Biochemist: A binder has to make a protein surface give up its water, covering greasy side chains without stranding polar ones. Here that surface belongs to bacterial ribosomal RNA large subunit methyltransferase H, and the substitutions are all in a 68-residue minibinder.

The target sequence is: MKITFIVVGSLKASYYRDAVSDYFKRLSRYMRVDVVEVREAAGSIKMPVSDSLRKEAGRILEKVSTSDIVVACADSGKGFTSKGFSTFIEGQMSAGCKNLVFIVGGSYGLHPSVIEAAHTVLSLSRMTLPHDLARLVLFEQVYRAFTIIKGEPYSH

The starting binder is: QDERGNELITFYEFLMEEIARFRALVDAGEVEEESMDEETFDEMADIFAELDKDKSGYITYGDFERFQ

Co-folded model of the target and the binder:
Amino acid sequence: MKITFIVVGSLKASYYRDAVSDYFKRLSRYMRVDVVEVREAAGSIKMPVSDSLRKEAGRILEKVSTSDIVVACADSGKGFTSKGFSTFIEGQMSAGCKNLVFIVGGSYGLHPSVIEAAHTVLSLSRMTLPHDLARLVLFEQVYRAFTIIKGEPYSH
Amino acid sequence: QDERGNELITFYEFLMEEIARFRALVDAGEVEEESMDEETFDEMADIFAELDKDKSGYITYGDFERFQ
Repeated sequence: MKITFIVVGSLKASYYRDAVSDYFKRLSRYMRVDVVEVREAAGSIKMPVSDSLRKEAGRILEKVSTSDIVVACADSGKGFTSKGFSTFIEGQMSAGCKNLVFIVGGSYGLHPSVIEAAHTVLSLSRMTLPHDLARLVLFEQVYRAFTIIKGEPYSH
Repeated sequence: QDERGNELITFYEFLMEEIARFRALVDAGEVEEESMDEETFDEMADIFAELDKDKSGYITYGDFERFQ
């Protein structure tokens, strides 16, 4: 199985980028991981947020194959314990999933069409997270899930 | 010898500690929940950068405590 992260926009602060890069490297030791960055359209005073999100959704969905299993990150999604999340990921591996895709939005989240296309909607926290933090949490949680799946100590 | 003061803390762990501290302040009525915004978390990255002088991606718990 491969994991693909589809992310919207670049990370602004170097420490967010470096932390995400570190978890990406750690996760890559367990399996093949790809990161697909799509350009952010949101945040313009002159463009309604819904139109910006629709543009972003188009960019996201053109990167997704019909054979992919898609997990969208949104506040409306399911919360998991670390153990529950590891069981979810391991279940996809056992079921023969070839590409497990995680989608995390930009500053204003994801357009409903992305949520509708997802097989699962994942909530990363009971509180709303800023998008840079949400991306970092996603990468860390996937890494943590693989330490549980492989029966390895969590490495700091 | 301070057993905890030499513990290494990643940027992620630093953020989780700061979130927990913020949550406690909100619960105590000392700050508004709305102050937990993107600008606040961007400032936390700047704080970590000041503490992580060698750019290793880690600080000690003692460094974190001294900054507070």

Structural biologist: Every structure and change in binding we discuss is computed, not measured.

Biochemist: In the first round, how does Phe11Pro affect recognition of the target?

Structural biologist: Predicted recognition suffers, so the starting design remains the current lead. Neither version is placed reliably on the target, which leaves no contacts to compare. Position 11 lies in the binder's first helix, and proline, lacking a backbone NH, may disturb it.

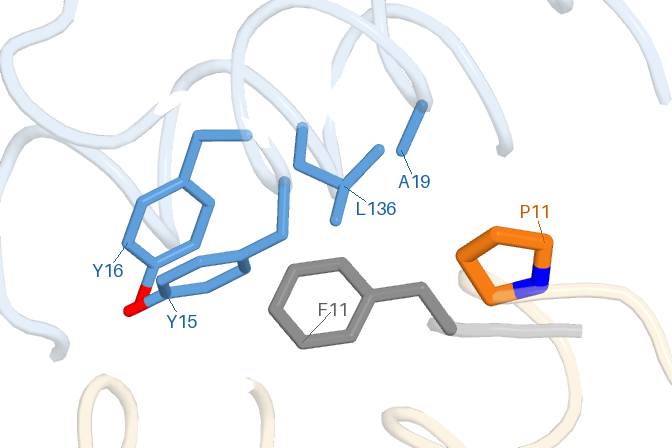
Phe11Pro, with the old side chain gray, the new one orange, and target Tyr15, Tyr16, Ala19 and Leu136 blue. Throughout, dashed lines are the polar contacts of just the one model drawn; the description keeps to bonds found in a majority of the models.

Biochemist: After Tyr12Asn/Tyr58Ser, does the binder bind more or less avidly?

Structural biologist: Less avidly, the prediction suggests. Aromatic rings in the first helix and a loop give way to small polar groups. Losing that surface may matter, but the binding geometry is uncertain before and after, and I cannot separate the two substitutions.

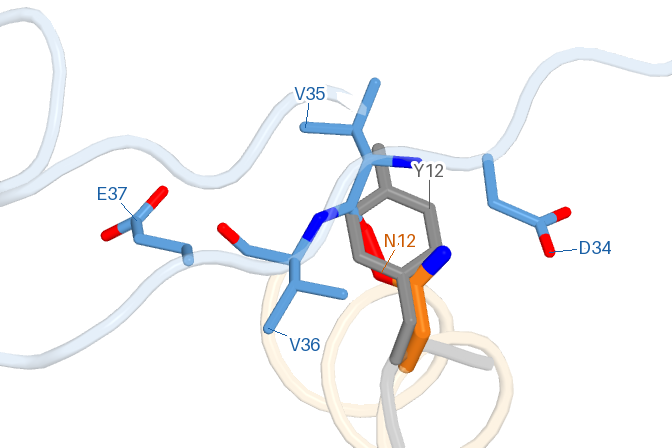
Tyr12Asn, with the old binder laid onto the new pose, and target Asp34, Val35, Val36 and Glu37.

Biochemist: Should Leu15Val bind worse than the current lead?

Structural biologist: No, it is predicted to bind about the same, and the lead stays. This first-helix side chain becomes shorter but remains hydrophobic. With neither complex well defined, that says little about its partners.

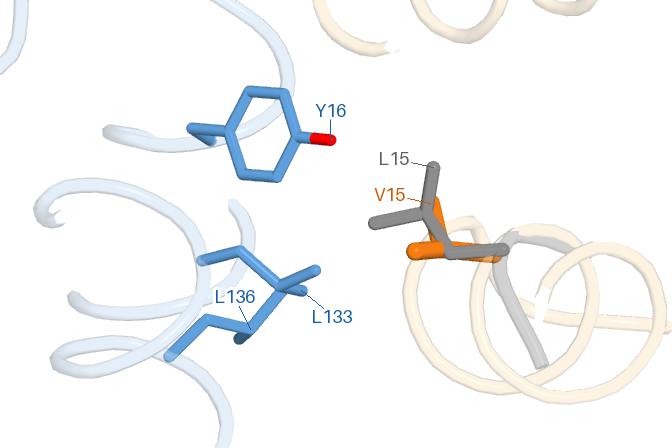
Leu15Val with target Tyr16, Leu133 and Leu136.

Biochemist: Does Ala45Leu represent an improvement?

Structural biologist: Yes, a predicted improvement, and it becomes the current lead. The binder now adopts a credible position, with Leu45 in its second helix resting against target Tyr16. Leucine probably reaches across to aromatic surface that alanine's methyl group cannot cover.

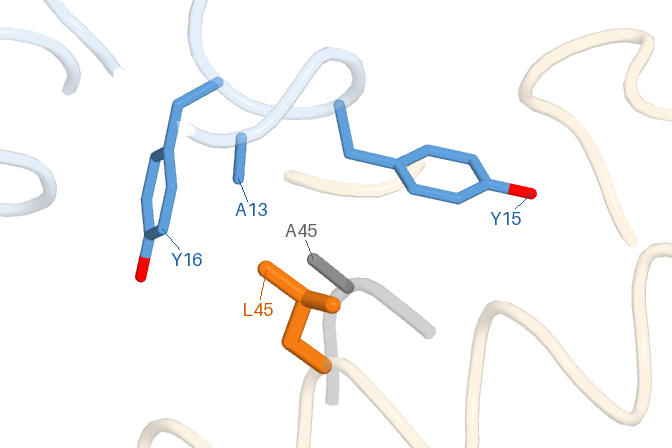
Ala45Leu with target Ala13, Tyr15 and Tyr16.

Biochemist: Might Tyr12Glu/Phe41Arg bind more poorly?

Structural biologist: Yes, far poorer binding is expected. In the lead, binder Tyr12 lies against target Tyr23, Leu136, Val137 and Glu140, hydrogen bonding to that glutamate. Phe41, in the binder's second helix, covers target Pro130 and Leu133. The variant has no dependable placement, plausibly because burying charges against these largely nonpolar patches is costly, though either substitution could be responsible.

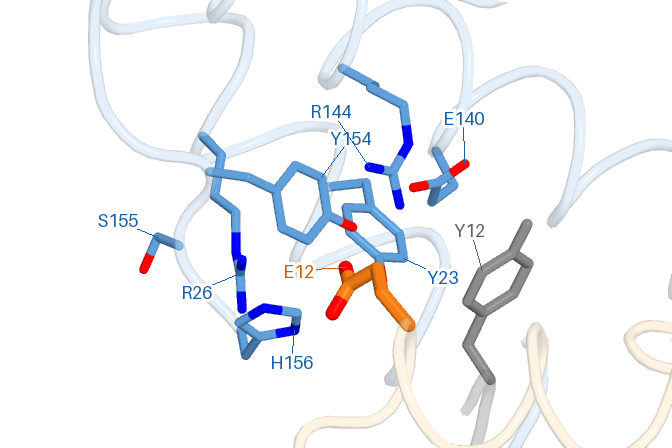
Tyr12Glu, laid onto the earlier design's pose, with target residues including Tyr23, Arg26, Glu140 and Arg144.

Biochemist: How does Phe11Ile compare with the current lead in affinity?

Structural biologist: Its predicted affinity falls far short. Binder Phe11 sits among target Tyr15, Tyr16 and Leu136, and with isoleucine the complex becomes uncertain. Hydrophobicity alone seems insufficient: a side chain branching next to the backbone may fit poorly here.

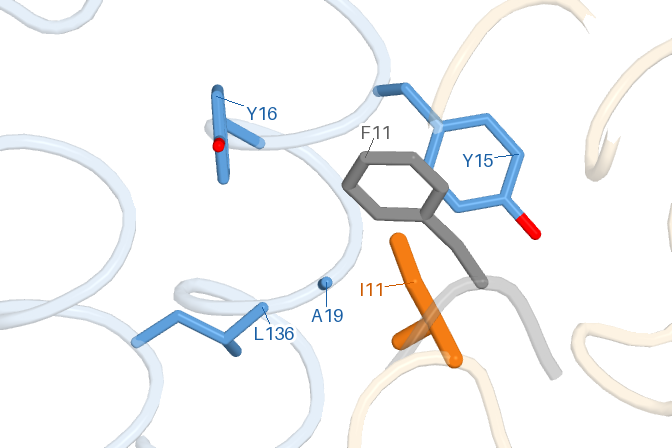
Phe11Ile with target Tyr15, Tyr16, Ala19 and Leu136.

Biochemist: What does Ala49Tyr do to recognition?

Structural biologist: Modelled recognition suffers badly. Ala49, in the binder's second helix, touches target Tyr15, and the variant loses any clear binding arrangement. A rigid aromatic ring may be hard to accommodate so close to the target's own.

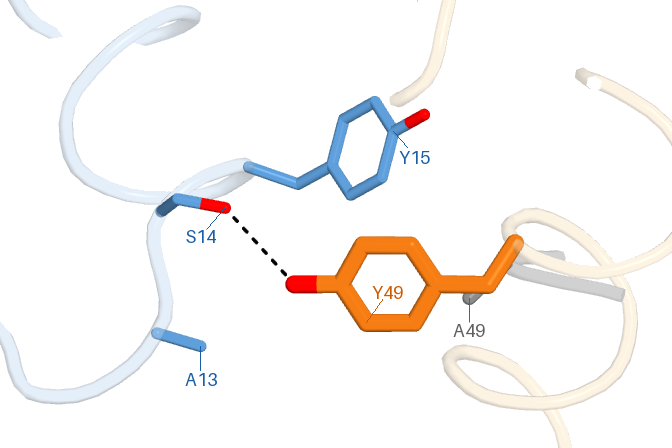
Ala49Tyr with target Ala13, Ser14 and Tyr15.

Biochemist: Is binding more or less avid after Phe48Tyr?

Structural biologist: Much less avid, by prediction. Binder Phe48 also meets target Tyr15 from the second helix, and adding just a hydroxyl leaves the docking unresolved. That group might crowd its neighbours or be buried without a hydrogen-bond partner.

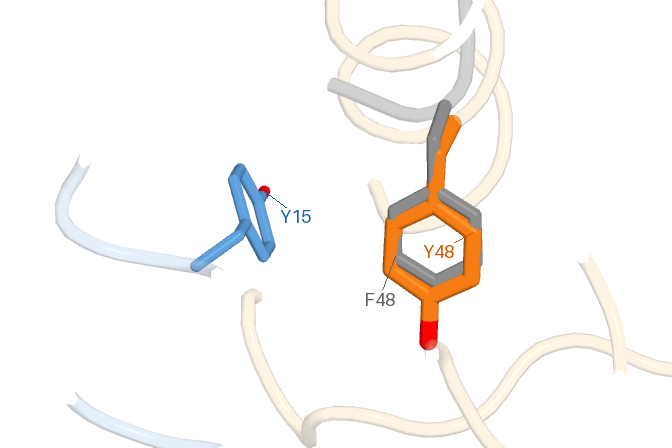
Phe48Tyr with target Tyr15.

Biochemist: Should we expect Met36Leu/Asp52Phe to bind worse than the current lead?

Structural biologist: Yes, it is computed to be far worse. Both positions are in binder loops: Met36 contacts target Met127, while Asp52 touches and hydrogen bonds to target Tyr15. Phenylalanine's side chain cannot make that bond, and leucine has less reach than methionine. Either could explain why the variant finds no convincing position.

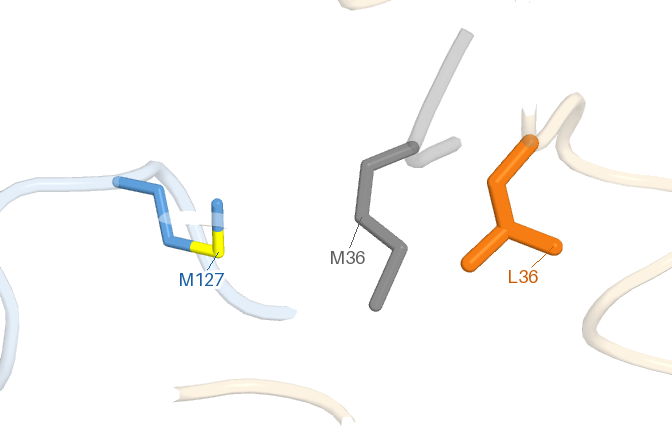
Met36Leu, laid onto the earlier design's pose, with target Met127.

Biochemist: Is Phe11Leu/Tyr12Ala an improvement?

Structural biologist: No, a large predicted regression, with no trustworthy complex. Leucine offers target Tyr15, Tyr16 and Leu136 a smaller hydrophobic partner, while alanine removes both the binder's Tyr12 ring and its hydrogen bond to target Glu140. I suspect the alanine, but this round alone cannot tell.

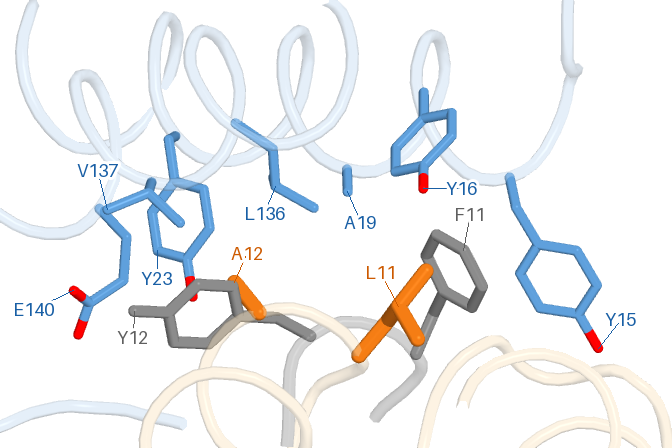
Phe11Leu/Tyr12Ala with target residues including Tyr15, Tyr16, Tyr23, Leu136 and Glu140.

Biochemist: Might Phe11Leu/Ile19Val bind more poorly?

Structural biologist: No, better binding is expected, and both substitutions join Leu45 in the current lead. Leu11 keeps phenylalanine's partners, target Tyr15, Tyr16 and Leu136. Further along the first helix, Ile19 only grazes target Met127 and Leu133, whereas Val19 settles against target Met127 and Leu129.

Elsewhere, binder Thr10 gains contact with target His156, binder Leu15 with target Leu133, and binder Tyr12 adds a hydrogen bond to target Gln141. The smaller side chains may let the helix seat more closely, though neither earns the credit alone. Since Leu11 is tolerated here, Tyr12Ala looks the likelier cause of the previous round's loss.

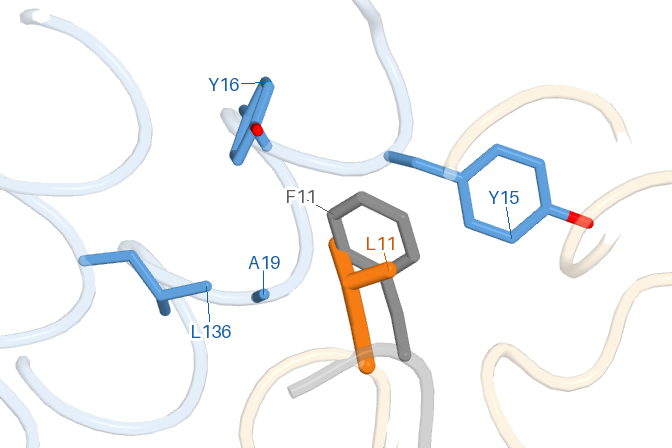
Phe11Leu with target Tyr15, Tyr16, Ala19 and Leu136.

Biochemist: How does the affinity of Ala49Lys compare with the current lead's?

Structural biologist: The two match closely in prediction, so alanine stays. Lysine preserves the contact with target Tyr15, perhaps through its flexible hydrocarbon stem while the charge points into water. Position 49 evidently need not be tiny.

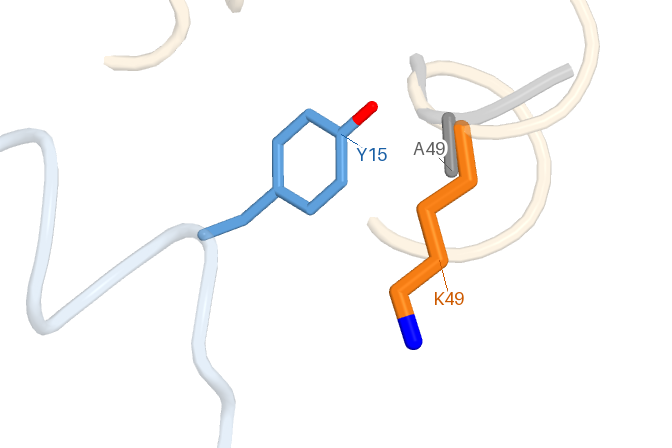
Ala49Lys with target Tyr15.

Biochemist: What effect does Tyr12Gln/Leu15Ile have on recognition?

Structural biologist: Predicted recognition suffers greatly, and the binder's placement becomes doubtful. In the lead, Tyr12 hydrogen bonds to target Glu140 and Gln141, and Leu15 contacts target Tyr16 and Leu133. Glutamine can form hydrogen bonds but lacks tyrosine's broad ring, while isoleucine moves a branch toward the helix backbone. Both could contribute.

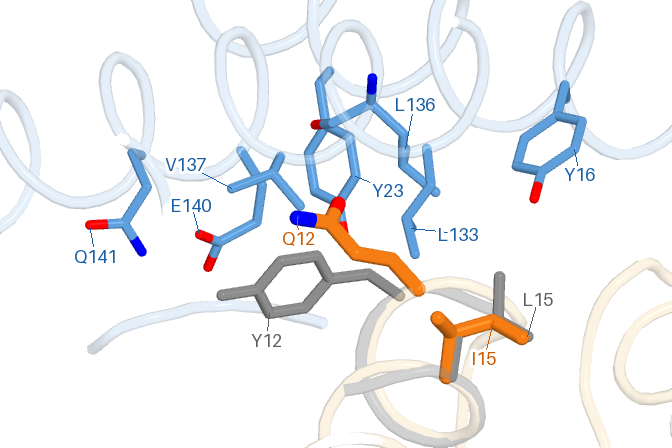
Tyr12Gln/Leu15Ile, laid onto the earlier design's pose, with target residues including Tyr16, Tyr23, Leu133, Glu140 and Gln141.

Biochemist: Does Leu15Met bind more or less avidly?

Structural biologist: More avidly, as modelled, and it becomes the current lead. Met15 keeps the contact with target Leu133 but gives up target Tyr16, and binder Met16 no longer touches target Leu133. These contacts do not explain the gain. An unbranched, flexible chain might fit with less strain, but that is conjecture.

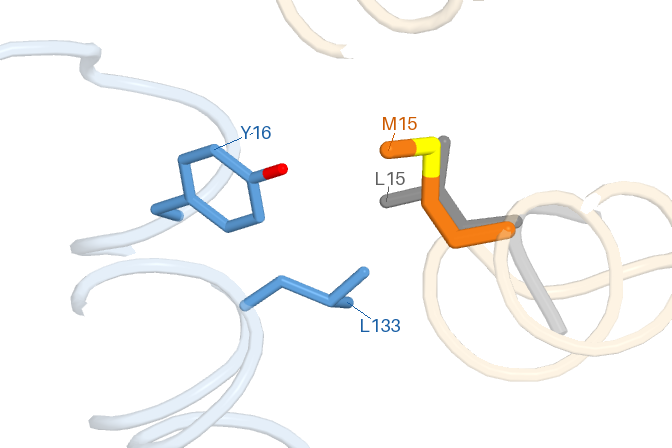
Leu15Met with target Tyr16 and Leu133.

Biochemist: Should Thr10Ser bind worse than this lead?

Structural biologist: No, expected binding is about the same, and threonine is retained. Thr10, in the loop just before the binder's first helix, leans on target His156; serine instead brushes target Tyr23. Threonine's methyl group and its histidine contact therefore seem to contribute little.

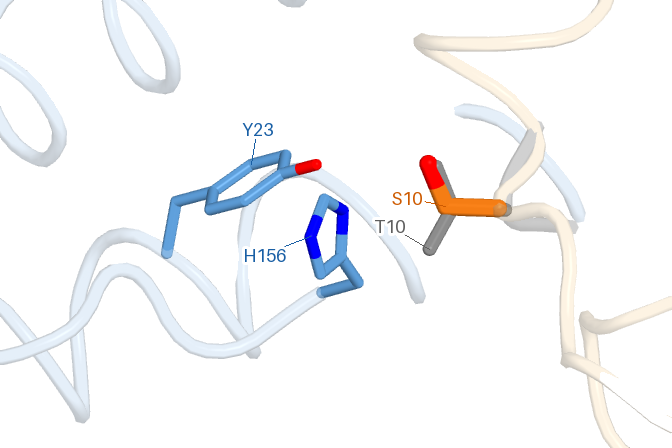
Thr10Ser with target Tyr23 and His156.

Biochemist: Does Arg23Tyr improve binding?

Structural biologist: No, it is a predicted regression. Arg23, in the binder's first helix, contacts target Arg126 and Met127, bringing two positive charges close. Tyrosine keeps both partners, removes that repulsion and hydrogen bonds to the backbone of target Met127, a residue that binder Phe41 now also touches. However, binder Met16 loses target Val137, and binder Val19 loses target Leu129. The lost hydrophobic packing may outweigh the local gains.

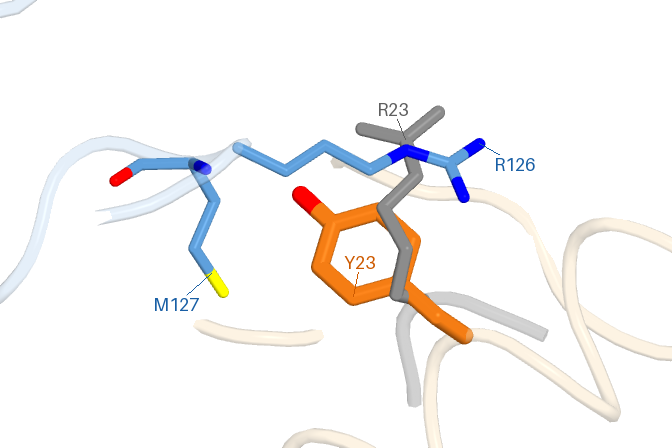
Arg23Tyr with target Arg126 and Met127.

Biochemist: Might Ala49Glu be expected to bind more poorly?

Structural biologist: Yes, much poorer binding is predicted. Alanine's contact with target Tyr15 gives way to an ill-defined complex. Since lysine is tolerated in an earlier lead, length alone is an unlikely cause. A carboxylate may be unwelcome beside that ring or near the binder's own Asp52.

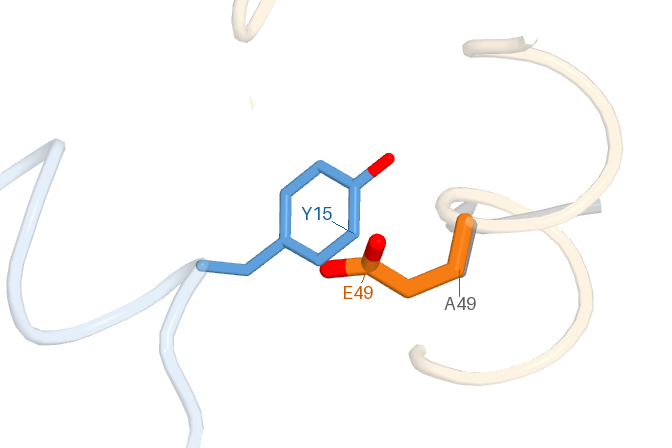
Ala49Glu, laid onto the earlier design's pose, with target Tyr15.

Biochemist: Where does Phe48Met stand against the current lead in affinity?

Structural biologist: Its computed affinity falls far short. Binder Phe48 lies against target Tyr15, whereas the methionine variant cannot be placed with confidence. Together with Phe48Tyr, this suggests a preference for a flat, wholly nonpolar ring.

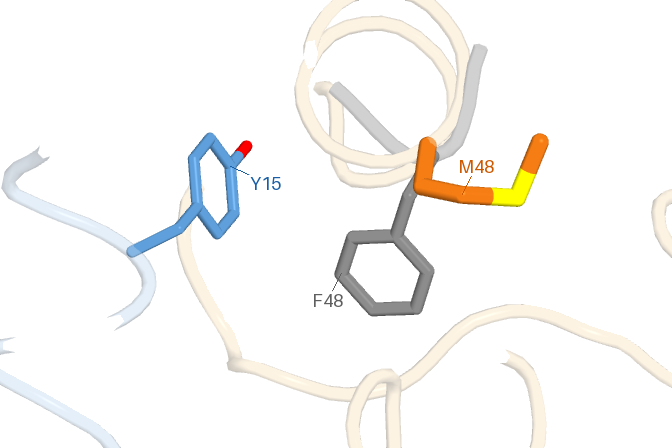
Phe48Met, laid onto the earlier design's pose, with target Tyr15.

Biochemist: Which design comes out best overall?

Structural biologist: The one carrying Phe11Leu/Leu15Met/Ile19Val/Ala45Leu. It is predicted to bind far better than the start, with a confidently modelled interface.

Its sequence is: QDERGNELITLYEFMMEEVARFRALVDAGEVEEESMDEETFDEMLDIFAELDKDKSGYITYGDFERFQ

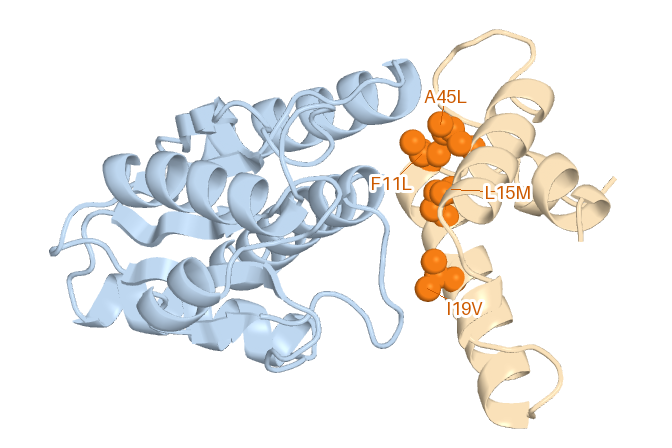
The whole final complex, with the target pale blue, the binder pale orange, and side chains differing from the start as orange spheres.

Biochemist: So what does this target want from a binder?

Structural biologist: The predictions favor closely fitted hydrophobic side chains supported by hydrogen bonds. On the binder's first helix, that means Leu11 against target Tyr15, Tyr16 and Leu136, Met15 against target Leu133, and Val19 against target Met127 and Leu129, with Leu11 and Val19 favored only as a pair. Binder Tyr12 supplies both a ring for packing and hydrogen bonds to target Glu140 and Gln141. Every variant replacing it fares worse, although each carries another substitution.

On the second helix, the predictions favor Leu45 over target Tyr15 and Tyr16, with Phe48 and either alanine or lysine at 49 beside target Tyr15. Binder Met36, Phe41 and Asp52 also make contacts, but their individual worth is unresolved.

They argue against proline or isoleucine at binder position 11, tyrosine or methionine at 48, and tyrosine or glutamate at 49. Tyrosine at 23 is disfavored too, which suggests that relieving a charge repulsion may not pay when packing elsewhere is lost.